The target is a DUF2286 domain-containing protein from Thermoproteaceae.

Target sequence: MYRVYDRRVEIPIRISKGADEQARLRKLERWPREAGMTVVLDESGSNFSKLVQIYAADYGLELGEKKWDVKTEGDTIRAKLEIPLLKGGEVKGVAVMDVQIPKTPGGEEGNNVVYTADVQYYIEIDEQVLAESTTSGVVEFTL

Starting minibinder: MDEELLKFVNFDAVLAGLYAFEGIYRVDYTYEDEDDGYVTFYLTLYDEDDNEIDARVRFPVRR

The two are predicted to dock like this:
């Protein structure tokens, strides 16, 4: 069962154990296999779906089946979520969330490895873009 | 528009990308609003052997 969470996950602060730093770096350099993603991806995008639902409700539309497309394109991981917006089974719009994360770190600072995540989303109904965003975030690993 | 919801939309995308990394099995997180108009997510990532790696993710949330 996958659930939509409307509150922040309360996570105990954890103290990392002394794992071999070189082993960790080697794991991070091995890029992901898609097989383990499906369950997690269903939980991912739940907040995007809530945002989409607000817009869809204003137009009397229902959300269709989430479609994930996750792949590695050269040195970049790309994850794309597409949600069709329906009225009576007919597609009237689409919502898209798209992220790119280069596999090559943008830098290192001490034991930290820094990546950039580029995120775009838009919601389109009747060929009119109602919401859109383009943002870059920083992902910093402490090894 | 729910401003809390907007904070997490960008994070949803990052979580999807993070789970595409080989060796990351689970992610736990908390977050904090910063005075500079950013939100910071504090992550603990677990590999398949339950080793822990700390990370943080920062996004602007308002203009």
């Amino acid at each position: 069962m996958y659930r939509v969470y409307d509150r922040r996950v309360e996570i105990p602060i954890r103290i990392s154990k002394g794992a071999d730093e070189q082993a960790r770096l080697r794991k991070l350099e091995r890029w992901p296999r898609e097989a383990g993603m499906t369950v997690v991806l269903d939980e991912s995008g739940s907040n995007f779906s809530k945002l989409v639902q607000i817009y869809a409700a204003d137009y009397g539309l229902e959300l269709g089946e989430k479609k994930w497309d996750v792949k590695t394109e050269g040195d970049t991981i790309r994850a794309k979520l597409e949600i069709p917006l329906l009225k009576g089974g007919e597609v009237k719009g689409v919502a898209v969330m798209d992220v790119q994360i280069p596999k090559t770190p943008g830098g290192e600072e001490g034991n930290n490895v820094v990546y950039t995540a580029d995120v775009q989303y838009y919601i389109e109904i009747d060929e009119q873009v109602l919401a859109e965003s383009t943002t870059s975030g920083v992902v910093e690993f402490t090894l | 528009m729910d401003e809390e919801l907007l904070k997490f939309v960008n994070f949803d995308a990052v979580l999807a990308g993070l789970y595409a990394f080989e060796g990351i099995y689970r992610v736990d997180y908390t977050y904090e609003d910063e005075d500079d108009g950013y939100v910071t997510f504090y992550l603990t990532l677990y590999d398949e052997d339950d080793n822990e790696i700390d990370a943080r993710v920062r996004f602007p949330v308002r203009r």

All structures and binding outcomes here are computed, and none has been tested by experiment.

## Mutant 1

Problem: The starting binder is our template. What does I24→Y + I53→Y, in a loop and strand 3, do to it?

Solution: The predicted effect is negative, and the template stays. Binder I24 has no steady contact, while I53 rests against target R24. The mutant cannot be placed reliably, so crowding by either ring is only a guess.

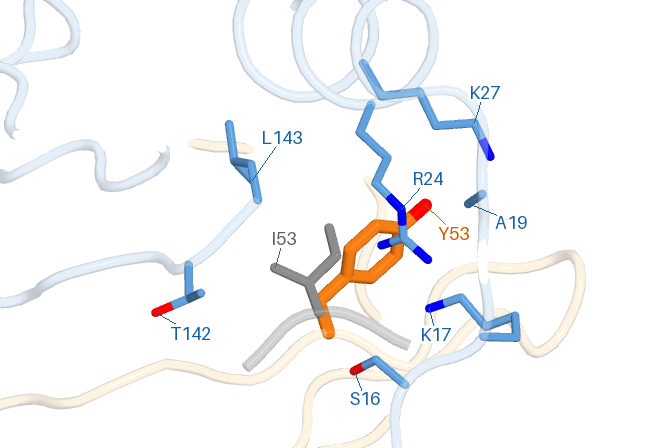
I53→Y overlaid on the template's pose near target R24, K27 and L143, with the old side chain gray, the new one orange and target residues blue. Here and below, any dashes link polar atoms that lie close in one sampled model; some don't hold up in repeat predictions, and the text doesn't count them.

## Mutant 2

Problem: How does A16→Q + I53→W, in helix 1 and strand 3, fare?

Solution: It is predicted to impair binding and is dropped, with no trustworthy pose. Binder A16 lies against target W68, where a longer, polar glutamine may not fit. Tryptophan may likewise be too bulky at 53.

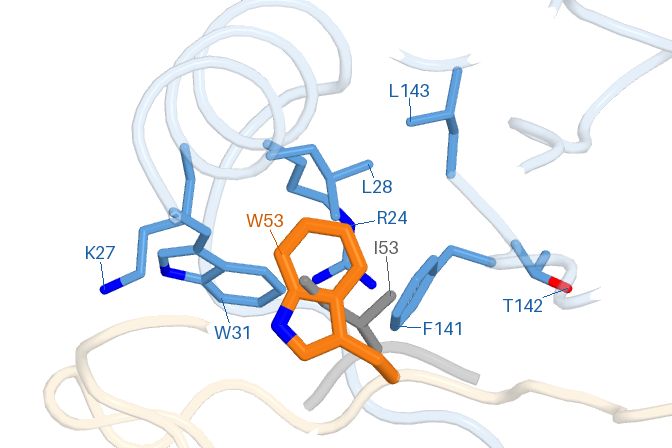
I53→W with target R24, K27, W31 and F141.

## Mutant 3

Problem: What follows from swapping isomers, with L6→I + I53→L?

Solution: Computed binding goes up, and this becomes the template. The pose shifts: binder L53 leaves target R24 for F141 and L143, while position 6, in helix 1, gives up target L51 and only grazes Y121. Binder F21 loses target W31. Leucine's more distant branch point may suit its new hydrophobic neighbors, though the two mutations are not separated.

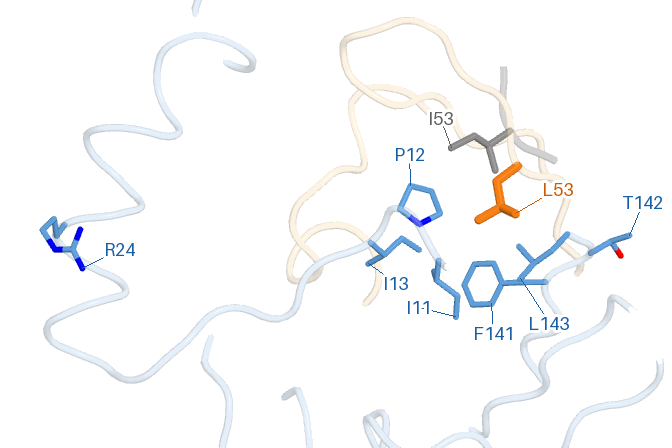
I53→L with target I13, R24, F141 and L143.

## Mutant 4

Problem: What about L45→I + A55→M, in strands 2 and 3?

Solution: The predicted effect is strongly negative, so neither is kept. Both original residues touch target F141, and the mutant has no dependable pose. The fit around that ring may leave little room for a new shape or a longer side chain.

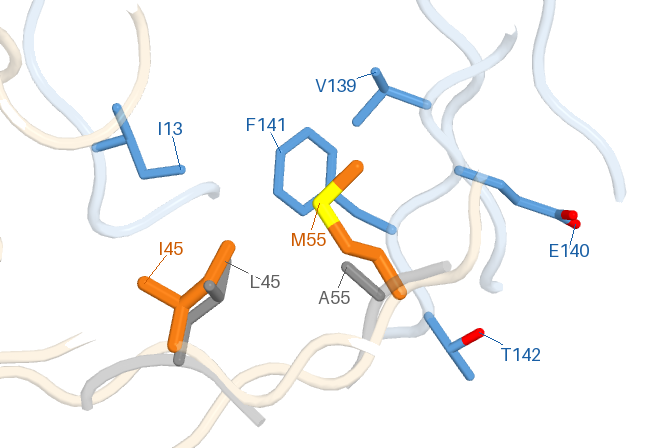
L45→I + A55→M overlaid on the template's pose near target I13, V139 and F141.

## Mutant 5

Problem: What does E22→I + Y25→E, in helix 1 and strand 1, do?

Solution: The pair is computed to be favorable and joins the template. Binder E22 has no steady partner by now, whereas I22 nestles against target I11, W31 and F141 in a shifted pose. Position 25 loses only a faint touch on target M37. Replacing a charge with hydrocarbon beside a nonpolar patch is a plausible, unproven explanation.

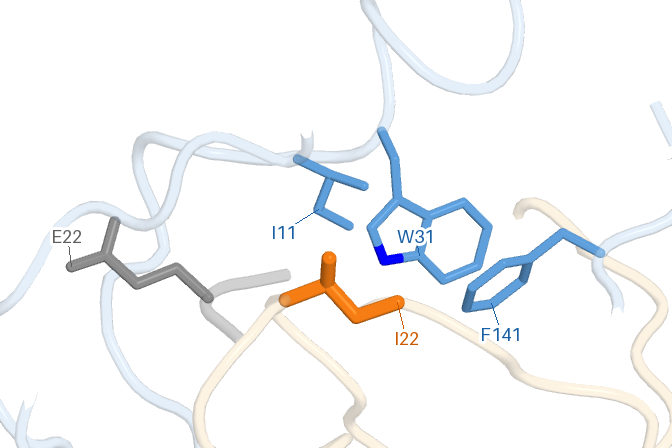
E22→I with target I11, W31 and F141, the old binder overlaid on the new pose.

## Mutant 6

Problem: How does F21→M + V27→A, in helix 1 and strand 1, compare?

Solution: It is predicted to improve binding, and both mutations carry forward. Like the phenylalanine, binder M21 contacts target I11, I77 and I101. As the pose shifts, it loses K103, gains F141 and trades packing on V9 for a backbone hydrogen bond. Binder A27 brushes target V39, where valine had no stable contact. Methionine's flexibility may help it settle, but the smaller residue at 27 could matter too.

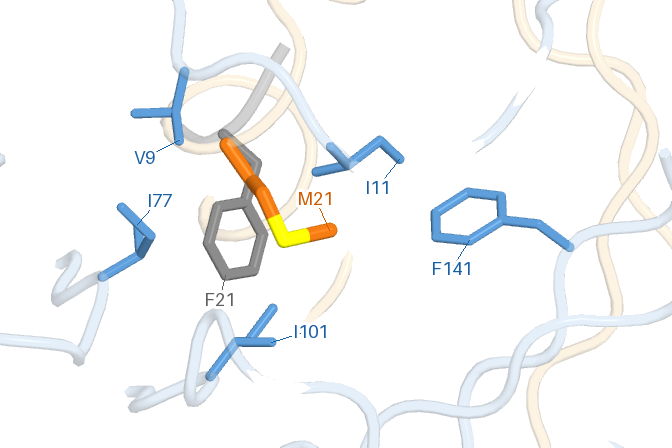
F21→M with target V9, I11, I77, I101 and F141, the old binder overlaid on the new pose.

## Mutant 7

Problem: What happens with L15→F + M21→F in helix 1, plus V57→E in strand 3?

Solution: Computed binding goes down sharply, and the template stands. No credible pose emerges. Earlier templates accommodate F21, which casts suspicion on the others: F15 adds bulk against target V39, and E57 brings a charge to nonpolar target V139.

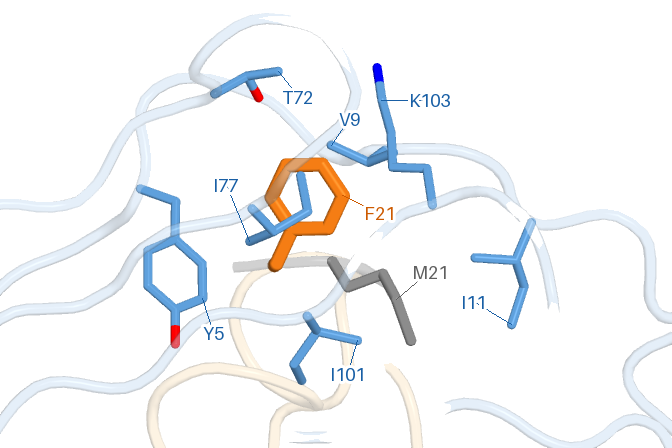
M21→F overlaid on the template's pose near target V9, I11, I77 and I101.

## Mutant 8

Problem: What is the effect of D12→Q + A13→E, neighbors in helix 1?

Solution: It is computed to be highly unfavorable and is discarded, its pose unresolved. Binder D12 hydrogen-bonds to the target backbone at S46, N47 and F48. A short carboxylate suits such a helix start, and neutral, longer glutamine probably copies it poorly. Glutamate at 13 would also put a charge where alanine meets target M97 and V119.

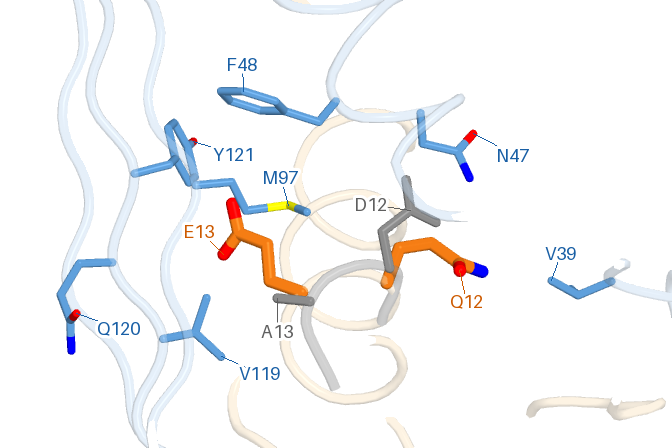
D12→Q + A13→E overlaid on the template's pose near target N47, F48, M97 and V119.

## Mutant 9

Problem: What comes of N10→F + V57→I, in helix 1 and strand 3?

Solution: Predicted binding is about unchanged, so the template stays. Binder N10 only skims target V119, Y121 and T135; F10 packs against them and S133. Position 57 keeps target V139. However, the pose shifts and binder F59 loses target V119, S136 and G137, so gains and losses may cancel.

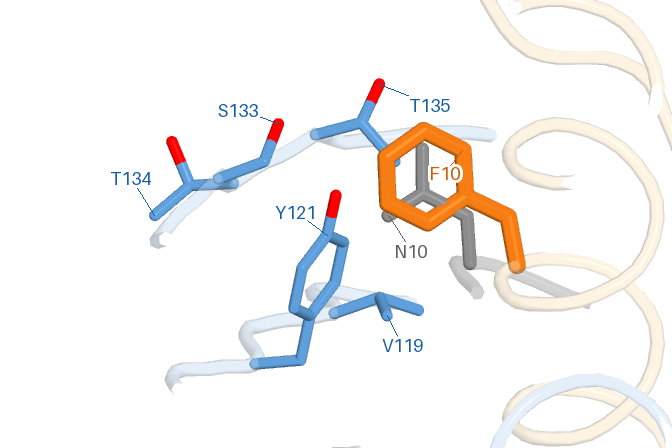
N10→F with target V119, Y121, S133, T134 and T135.

## Mutant 10

Problem: And N10→R + Y29→N, in helix 1 and strand 1?

Solution: The predicted effect is markedly negative, and both are set aside. In a shifted pose, binder R10 hydrogen-bonds to target S133 and lies on T135, but N29 loses the tyrosine's packing on target M37. The new bond may be poor compensation for that hydrophobic contact.

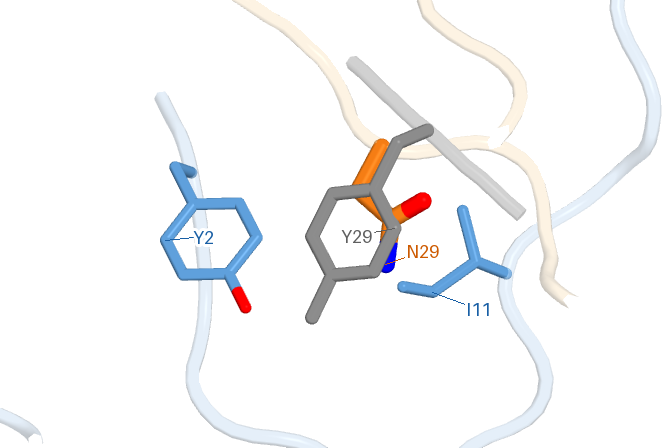
Y29→N with target Y2 and I11, the old binder overlaid on the new pose.

## Mutant 11

Problem: How does M1→Y + I6→V + F59→Y, spanning the N-terminus, helix 1 and strand 3, perform?

Solution: The computed effect is roughly neutral, and none is adopted. The pose shifts, and binder position 1 trades target L51 and Y55 for a glancing contact with I54. Binder V6 sits more firmly on target Y121, while Y59 keeps only T135 of the phenylalanine's partners. These changes may offset one another or simply matter little.

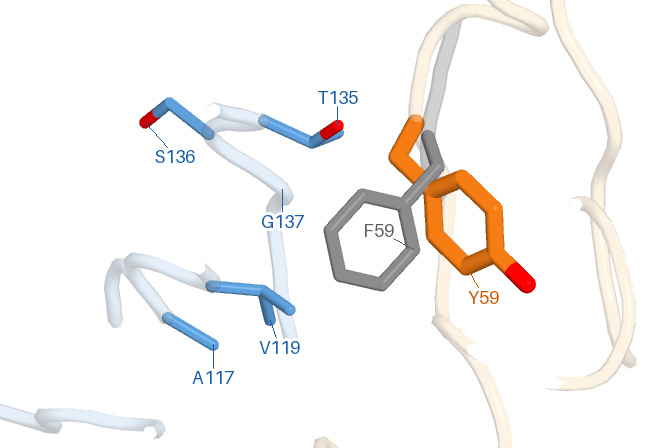
F59→Y with target V119, T135, S136 and G137.

## Mutant 12

Problem: What do the loop mutations G23→A + R63→K do?

Solution: They are predicted to impair binding severely and are not kept. The mutant's placement is uncertain, and neither original residue steadily touches the target, so contacts offer no explanation. Perhaps the turn after helix 1 needs backbone angles that glycine adopts most easily.

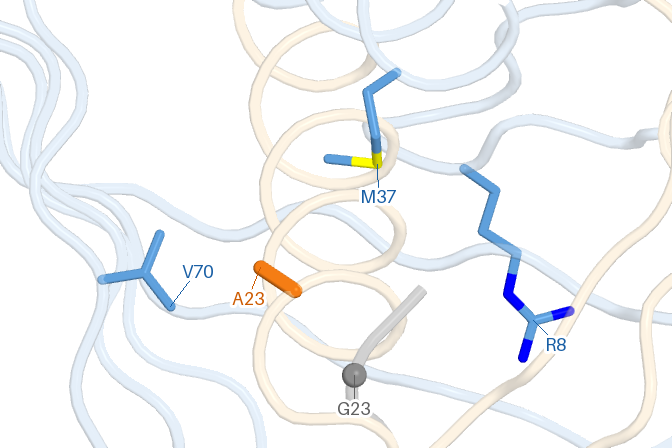
G23→A with target R8, M37 and V70.

## Mutant 13

Problem: What results from N10→F + Y19→R in helix 1, plus T44→I in strand 2?

Solution: The predicted effect is positive, giving a new template. Binder F10 covers target V119, Y121 and S133 through T135, again with losses at binder F59. Binder R19 keeps the tyrosine's packing on target L41, adding a hydrogen bond to its backbone and a salt bridge to D42. Binder I44 reaches target K27, L28 and W31, where threonine had no lasting contact. Elsewhere, binder E25 pairs with the backbone of target L41, and binder D28 forms a salt bridge with target R24. Since N10→F appears in the neutral mutant 9, positions 19 and 44 probably contribute.

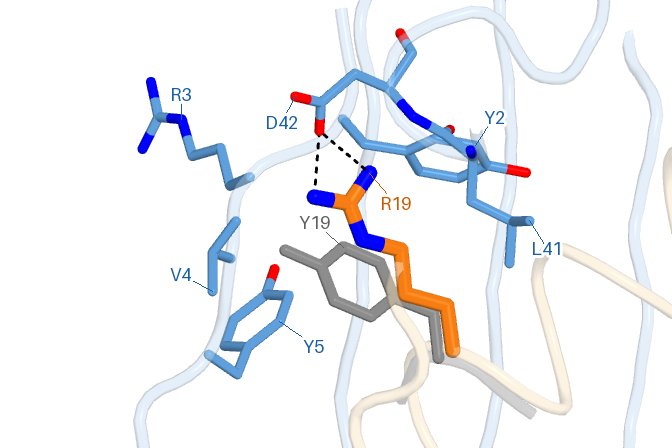
Y19→R with target R3, V4, L41 and D42.

## Mutant 14

Problem: How does F10→M + Y46→F, in helix 1 and strand 2, fare?

Solution: Computed binding goes down steeply, leaving the template in place. Binder M10 retains target V119, Y121 and T135 but misses S133 and T134. Position 46 loses its light touch on target R24, and binder D28's salt bridge to that arginine disappears. Either the flat ring at 10 or the hydroxyl at 46 may be important.

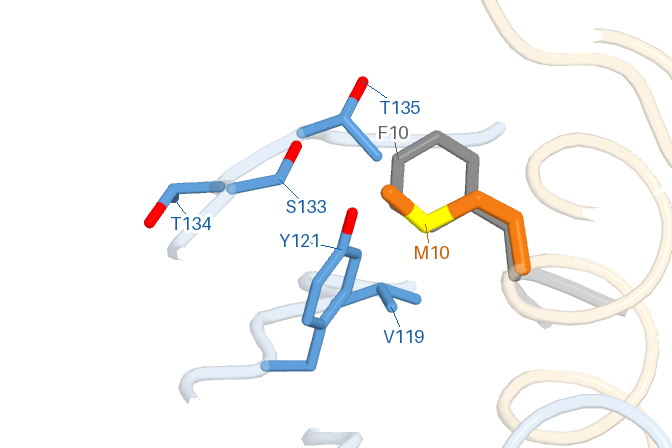
F10→M with target V119, Y121, S133, T134 and T135.

## Mutant 15

Problem: What about I22→F + D28→A, in helix 1 and strand 1?

Solution: The pair is computed to be unfavorable and is dropped. Binder F22 keeps target F141 and gains Y115, but loses I11 and a backbone hydrogen bond to R8. Alanine cannot make binder D28's salt bridge to target R24 or its hydrogen bond to T38. The pose shifts, and binder E25 unpairs from target L41. Lost polar bonds and added bulk are both plausible causes.

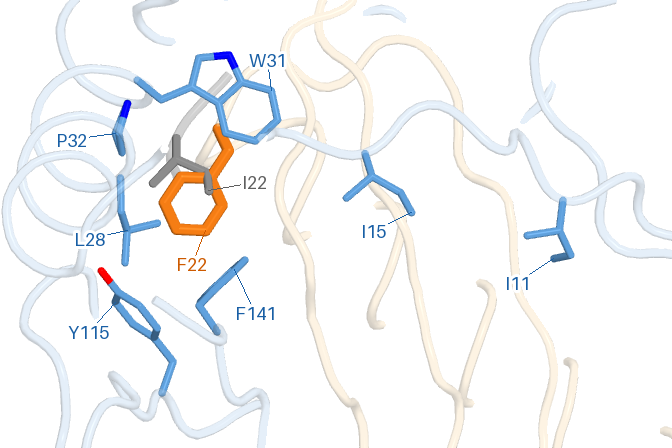
I22→F with target I11, W31, Y115 and F141.

## Mutant 16

Problem: What does D12→L + D33→N + A55→V, in helix 1 and strands 1 and 3, do?

Solution: It is predicted to impair binding greatly, yields no convincing pose and is discarded. Leucine's side chain cannot supply binder D12's hydrogen bonds to the target, and valine may crowd target F141. Binder D33 has no steady contact to lose. Mutants 4 and 8 also point to positions 55 and 12, without isolating either.

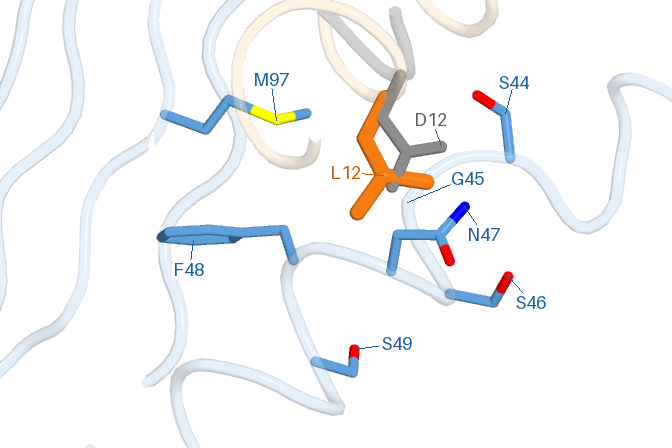
D12→L overlaid on the template's pose near target S46, N47, F48 and M97.

## What the target wants

Mutant 13 is the best overall, with a confidently modelled interface and far better predicted binding than the start. It carries L6→I + N10→F + Y19→R + F21→M + E22→I + Y25→E + V27→A + T44→I + I53→L.

Final minibinder: MDEELIKFVFFDAVLAGLRAMIGIERADYTYEDEDDGYVTFYLILYDEDDNELDARVRFPVRR

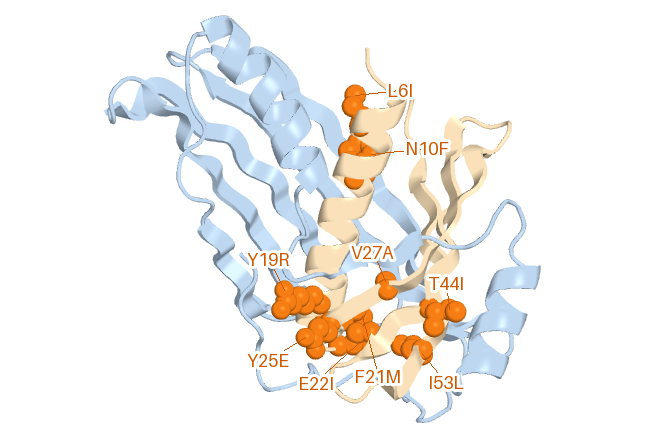
The final complex, with the target pale blue, the binder pale orange and side chains that differ from the start as orange spheres.

The predictions favor a binder that lays a helix along the target's hydrophobic surface and pairs strands with its backbone, binder 25–29 with target 37–41 and binder 54–58 with target 138–142.

Mutations always come in groups here, so single-position preferences are inferences. In the binder's helix, the predictions favor phenylalanine at 10 by target Y121, aspartate at 12 for the S46–F48 backbone, alanine at 13 and 16, arginine at 19 for target D42, and methionine and isoleucine at 21 and 22 by target I11 and F141. In its strands, they favor aspartate at 28 for target R24, tyrosine at 29 on target M37, isoleucine at 44 by target W31, and L45, L53 and A55 around target F141.

They disfavor replacing binder D12 or G23, enlarging A16 or A55, placing aromatic rings at 22 or 53, and putting a charge at 13 or 57, where the target offers nonpolar partners.